Designing a minibinder for the exodeoxyribonuclease 7 small subunit of Chloroflexota

Target sequence: MSDTSANSFDGLSFEDAYTELEKLVARLESGELTLEQSVDVFERGRGLTAYCQQLLDAASLRVDQIADDGGLSPHA

Starting binder sequence: SVELFREAARLLKEAAEKAKDPEIGRMALEYISEAEEILERSGSIKLAALALKLAYSFFKEADPGRISPELREAFERLMKDAASQ

Structure prediction before any mutation:
């Protein structure tokens, strides 16, 4: 049974999520969507944006912790 | 830049306030506020600009008559600037 379902946004890198968001914007700008389809794309884009923000918040928090601890740490 | 983002956001809010359908206007205004919050929280002009563009593209599809030439140019400049980052 072919099941191509994938994790929606889970595991996407920031760049991949940002690229997906760009694609949603391009679809809105195509002028080929009905209003109802545009609302659906818009809502999906809002969710993807929130995901991107969560990734930035997590990365920013870690950079701030490193800076507060005296800069880059060689911890691996 | 932040100045380009703030100009585009201001113009889009002005258009959304004049929306033919108040519900569409409200949806756009709510998300514009979310895009502004992204910039304040993360400082990422790229993400904030793209979020604001999502609102613009949605609103343009829903109410194209509210899109002034100035608004269109503001977004063209914003996105060009954000892409260079």
């Amino acid at each position: 049974m072919s099941d191509t379902s994938a994790n929606s946004f889970d595991g996407l890198s920031f760049e991949d999520a940002y690229t997906e968001l760009e694609k949603l914007v391009a679809r809105l700008e195509s002028g080929e969507l009905t209003l109802e389809q545009s609302v659906d794309v818009f809502e999906r884009g809002r969710g993807l944006t929130a995901y991107c923000q969560q990734l930035l918040d997590a990365a920013s928090l870690r950079v701030d912790q490193i800076a507060d601890d005296g800069g880059l740490s060689p911890h691996a | 830049s932040v100045e380009l983002f703030r100009e585009a956001a201001r113009l889009l809010k002005e258009a959304a306030e004049k929306a033919k359908d108040p519900e569409i206007g409200r949806m756009a205004l709510e998300y514009i506020s979310e895009a502004e919050e992204i910039l304040e929280r993360s400082g990422s002009i790229k993400l904030a600009a793209l979020a604001l563009k999502l609102a613009y593209s949605f609103f343009k599809e829903a109410d194209p008559g509210r899109i002034s030439p100035e608004l269109r140019e503001a977004f063209e400049r914003l996105m060009k600037d954000a892409a260079s980052q």

Every structure here, and every gain, loss or tie in binding, is computed rather than measured.

1. Q: Can I make the binder mutations Glu34Thr and Ala51Val without losing binding?

A: No, binding is predicted to drop. Val51 on helix 3 meets target Thr49 more fully than alanine does, but Thr34 on helix 2 gives up the salt bridge to target Arg46. Binder Tyr31 also rearranges its contacts. The lost charge pair may matter, though neither mutation is tested alone.

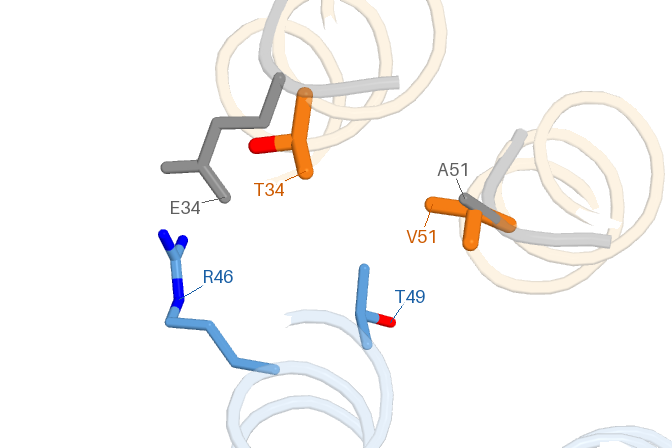
Glu34Thr and Ala51Val near target Arg46 and Thr49, with old side chains gray, new ones orange and target residues blue. Throughout, dashed lines are the polar contacts of just the one model drawn; the text counts only contacts that most of the models share.

2. Q: Would Leu47Ala with Glu61Phe bind any differently from the parent sequence?

A: Yes, far more weakly in the prediction. On helix 3, Leu47 reaches target Phe14 and Cys52, while alanine reaches only Phe14. Phe61 trades target Leu28 for Leu35 and Ser38. An underfilled hydrophobic patch at position 47 is one possible cause.

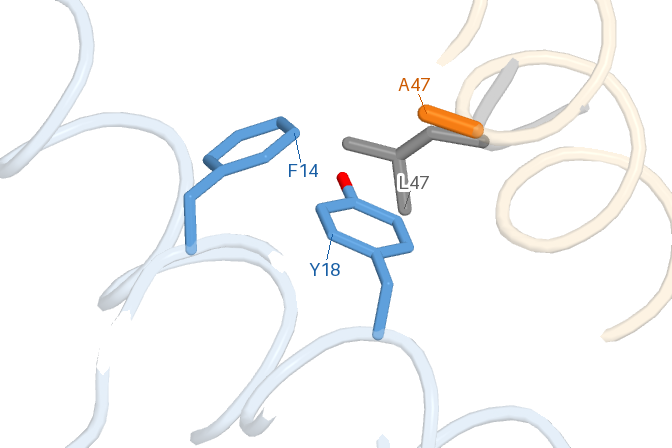
Leu47Ala near target Phe14 and Tyr18, with the old binder overlaid on the new pose.

3. Q: Would Leu50Arg with Tyr56Asp bind more weakly or more strongly?

A: More weakly, the model suggests. Arg50 on helix 3 keeps leucine's contacts with target Tyr18, Leu21 and Glu22, and adds a salt bridge to Glu22. Asp56 loses tyrosine's faint contact with target Glu29, and binder Ser42 leaves target Leu56. An acid near Glu29 may be unwelcome.

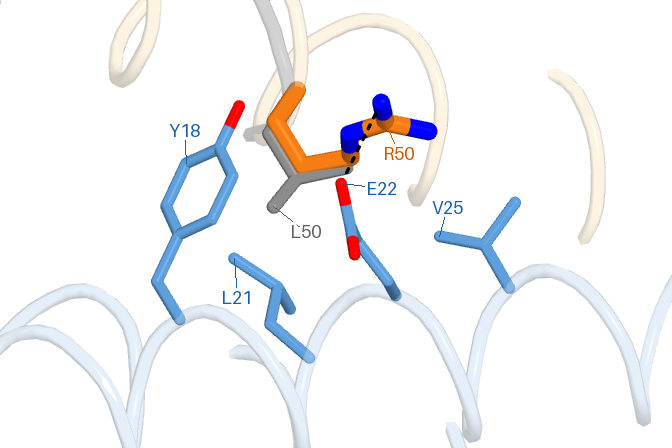
Leu50Arg beside target Tyr18, Leu21, Glu22 and Val25.

4. Q: Can I make Ile38Val and keep binding?

A: Yes, predicted binding holds steady. Both side chains on helix 2 only graze target Thr49 and Gln53, so the missing carbon probably has little to contribute.

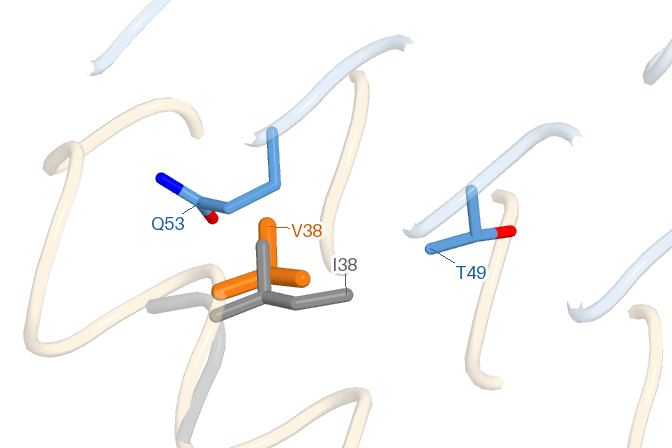
Ile38Val near target Thr49 and Gln53.

5. Q: Would Tyr31Trp with Glu61His change binding?

A: Yes, it is predicted to strengthen. Trp31 on helix 2 covers target Phe42, Arg46 and Thr49 as tyrosine does, without the hydrogen bond to Thr49. His61 leaves target Leu28 for Ser38 and the loop residues Gly31 and Leu33, hydrogen bonding to the Leu33 backbone. That loop contact may help, but the credit cannot be divided. Both mutations enter the parent sequence.

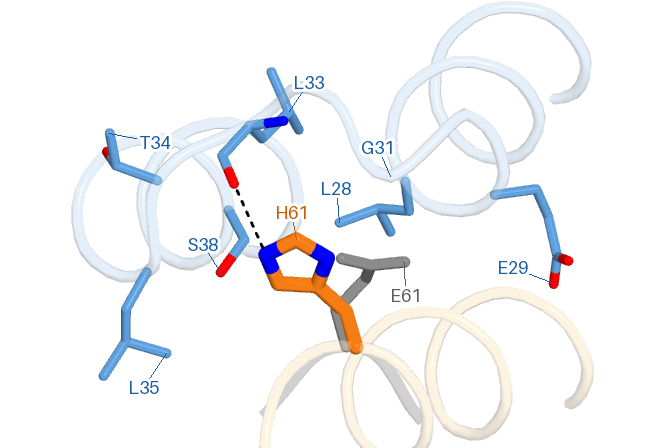
Glu61His beside target Leu28, Gly31, Leu33 and Ser38.

6. Q: Would Trp31Gln bind more weakly or more strongly than this new parent sequence?

A: More strongly, by prediction. Glutamine stays against target Phe42 and Arg46 and hydrogen bonds to Arg46 and Thr49. Binder Ile38 gains contact with target Gln53, and binder Leu54 with target Leu21. A slimmer side chain may let the helices settle together better than the bulky ring allows. Gln31 is carried forward.

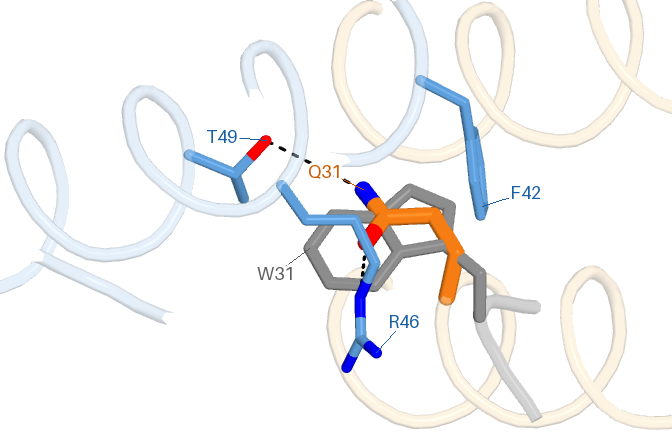
Trp31Gln among target Phe42, Arg46 and Thr49.

7. Q: Can I make Lys46Thr and Leu50Arg without a penalty?

A: Yes, binding is expected to hold. Thr46 on helix 3 rests against target Tyr18, which lysine only brushes. Arg50 again keeps leucine's contacts and pairs with target Glu22. This hints that Tyr56Asp is the liability in design 3, although the background differs.

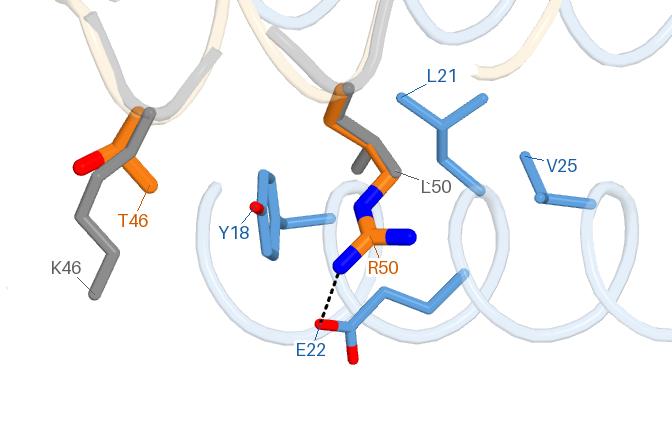
Leu50Arg and Lys46Thr near target Tyr18, Leu21, Glu22 and Val25.

8. Q: Would Gln31Leu with Leu47Lys bind any differently?

A: Yes, predicted binding is far weaker. Leu31 cannot make glutamine's hydrogen bonds. Lys47 keeps target Phe14 and Cys52 but loses Leu56, and binder Leu54 loses target Leu21, Phe42 and Arg46. A charge in the hydrophobic patch around position 47 is plausibly costly.

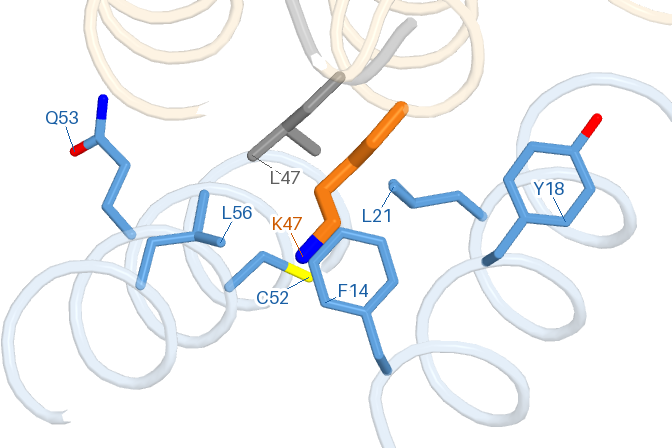
Leu47Lys among target Phe14, Cys52 and Leu56.

9. Q: Would Gln31Leu with Arg41Ile bind more weakly or more strongly?

A: Neither, as the predictions are roughly equal. Leu31 retains only target Phe42. Ile41 on helix 2 loses the salt bridge to target Asp57, while binder Ser42 gains a hydrogen bond there. Leucine is tolerated at position 31 here, making Leu47Lys the likelier source of the loss in design 8.

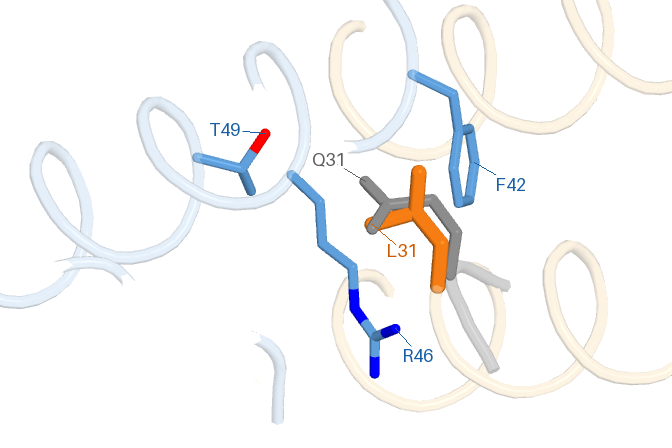
Gln31Leu near target Phe42, Arg46 and Thr49.

10. Q: Can I make Ser42Glu and Leu50Ile and still keep binding?

A: Yes, computed binding is about the same. Glu42 on helix 2 keeps target Leu56 and adds Gln53, but sits near the like-charged Asp57. Ile50 adds target Val25 to leucine's contacts, while binder Leu54 loses target Leu21. Gains and costs may cancel.

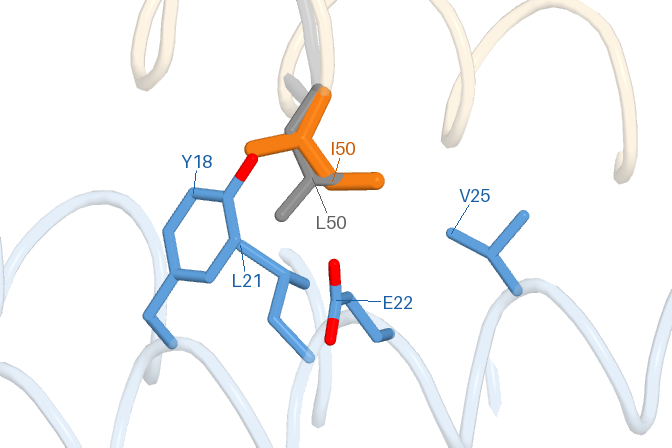
Leu50Ile beside target Tyr18, Leu21, Glu22 and Val25.

11. Q: Would Lys60Arg make a difference to binding?

A: No, essentially none is predicted. Lysine on helix 3 forms a salt bridge with target Glu29, whereas arginine finds no lasting partner. The bridge seems dispensable, perhaps because binder Lys53 and Ser57 also meet Glu29.

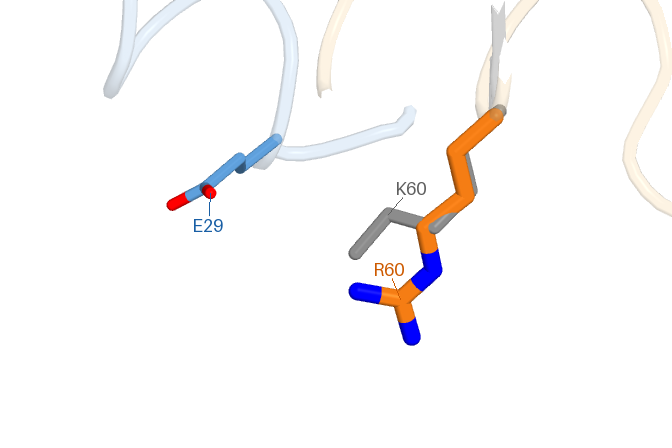
Lys60Arg near target Glu29.

12. Q: Would Glu30Gln with Phe58Tyr weaken binding or strengthen it?

A: Neither, according to the model. Gln30 on helix 2 still touches target Arg46 but loses the salt bridge. Tyr58 on helix 3 covers target Ser38, Val39 and Phe42 just as phenylalanine does, suggesting room for the hydroxyl.

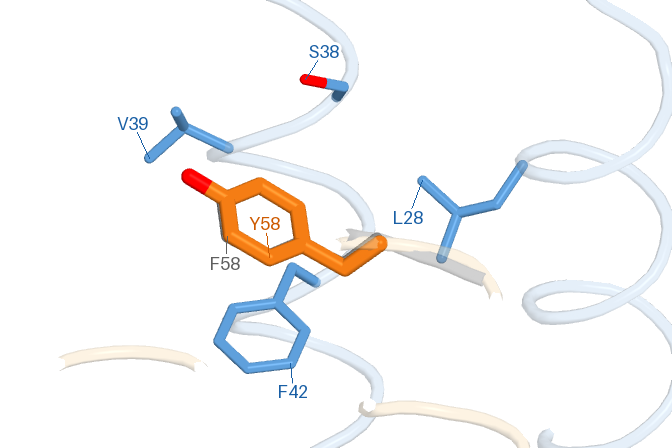
Phe58Tyr against target Leu28, Ser38, Val39 and Phe42.

13. Q: Can I make Gln31Glu without giving up binding?

A: Yes, binding is predicted to stay level. Glutamate lies against target Phe42, Arg46 and Thr49 and keeps the hydrogen bond to Thr49. It loses the one to Arg46 and, despite its charge, forms no salt bridge there.

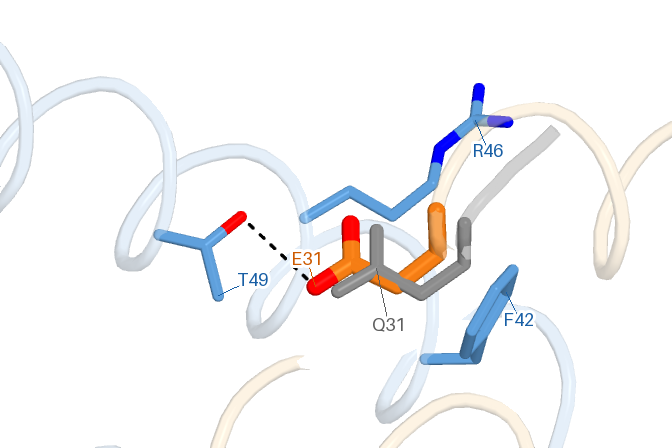
Gln31Glu among target Phe42, Arg46 and Thr49.

14. Q: Would Leu47Val with Ala55Ser bind differently from the parent sequence?

A: No, modelled binding is essentially unchanged. Val47 keeps target Phe14 and Leu56 and exchanges Cys52 for Tyr18. Ser55 on helix 3, like alanine, only skims target Phe42. Valine apparently supplies enough nonpolar bulk at position 47.

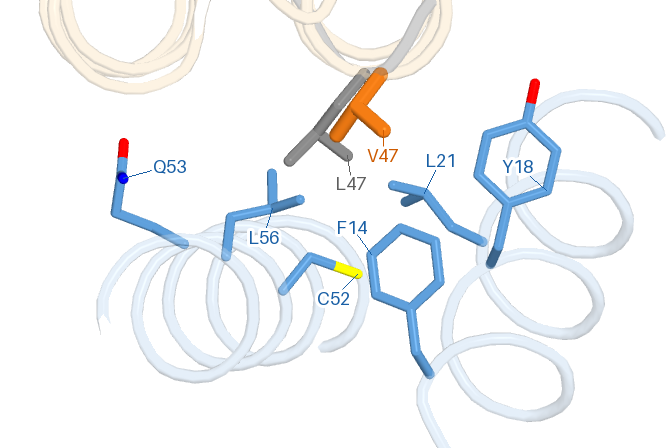
Leu47Val among target Phe14, Tyr18, Cys52 and Leu56.

15. Q: Would Ser44Asn with Lys53Gln bind more weakly or more strongly?

A: The prediction is roughly a tie. Asn44, in a binder loop, makes fuller contact with target Leu56 than serine does. Gln53 on helix 3 stays against target Val25 and hydrogen bonds to Glu29, so a neutral polar group seems adequate here.

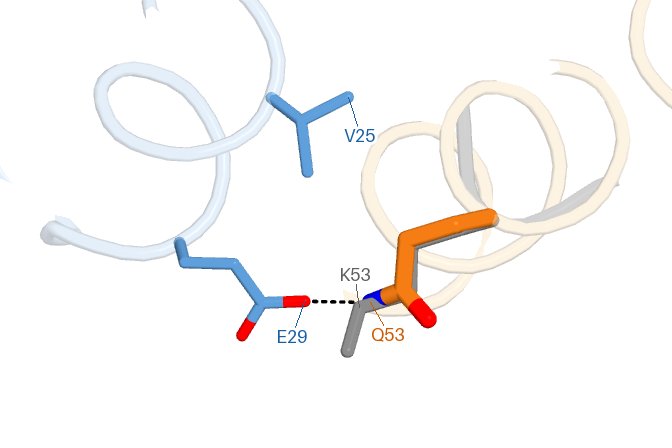
Lys53Gln beside target Val25 and Glu29.

16. Q: Can I make Gln31Met and retain binding?

A: Yes, it is expected to hold steady. Methionine contacts target Phe42, Arg46 and Thr49 with no hydrogen bonds. Glutamine's advantage over tryptophan may therefore owe more to size and flexibility than to polarity.

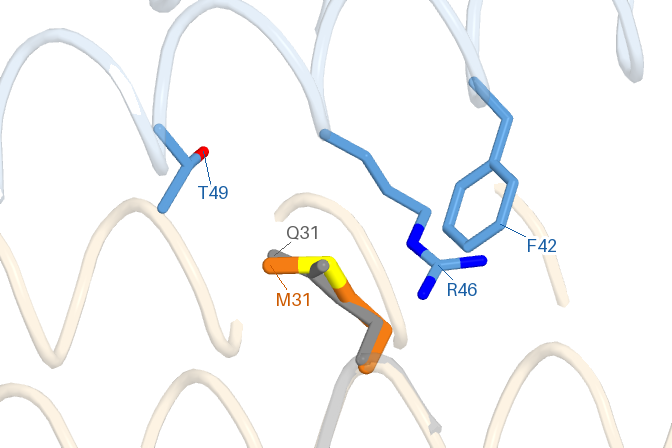
Gln31Met among target Phe42, Arg46 and Thr49.

17. Q: Would His61Asn alter binding?

A: No, predicted binding is about the same. Asparagine gives up histidine's contacts with target Gly31 and Leu33, including the backbone hydrogen bond, and hydrogen bonds to Ser38 instead. The loop contacts thus appear replaceable.

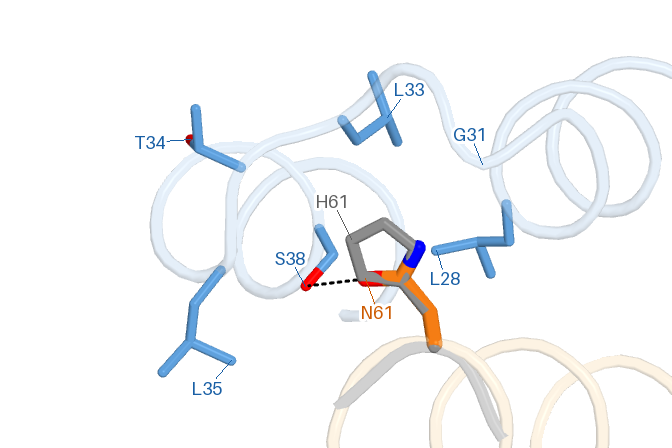
His61Asn near target Gly31, Leu33 and Ser38.

The best design by prediction is design 6, which differs from the start by Tyr31Gln and Glu61His.

Final binder sequence: SVELFREAARLLKEAAEKAKDPEIGRMALEQISEAEEILERSGSIKLAALALKLAYSFFKHADPGRISPELREAFERLMKDAASQ

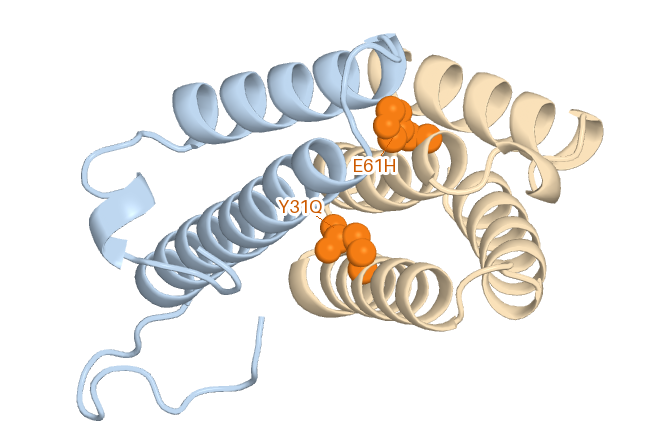
The final complex, with the target pale blue, the binder pale orange and side chains that differ from the start as orange spheres.

The predictions favor a binder that covers this target's hydrophobic face with helices 2 and 3. Position 47 suits leucine or valine against target Phe14 and Leu56. Binder Leu54 spans target Leu21, Val25 and Phe42, while Met27 and an aromatic ring at 58 cover Val39 and Phe42. Met27 and Leu54 are never varied, so their importance is inferred from contacts. Position 50, over target Tyr18, accepts leucine, isoleucine or arginine.

At position 31, the predictions prefer glutamine to tryptophan, with glutamate and methionine doing about as well as glutamine. Position 61 suits histidine or asparagine near target Ser38. The salt bridges from binder positions 30, 41 and 60 each appear expendable.

The main things to avoid are alanine or lysine at 47, both present in designs predicted to bind far more weakly. Glu61Phe, Tyr56Asp and Glu34Thr with Ala51Val also warrant caution. All of these come in pairs of mutations, so individual blame remains an inference.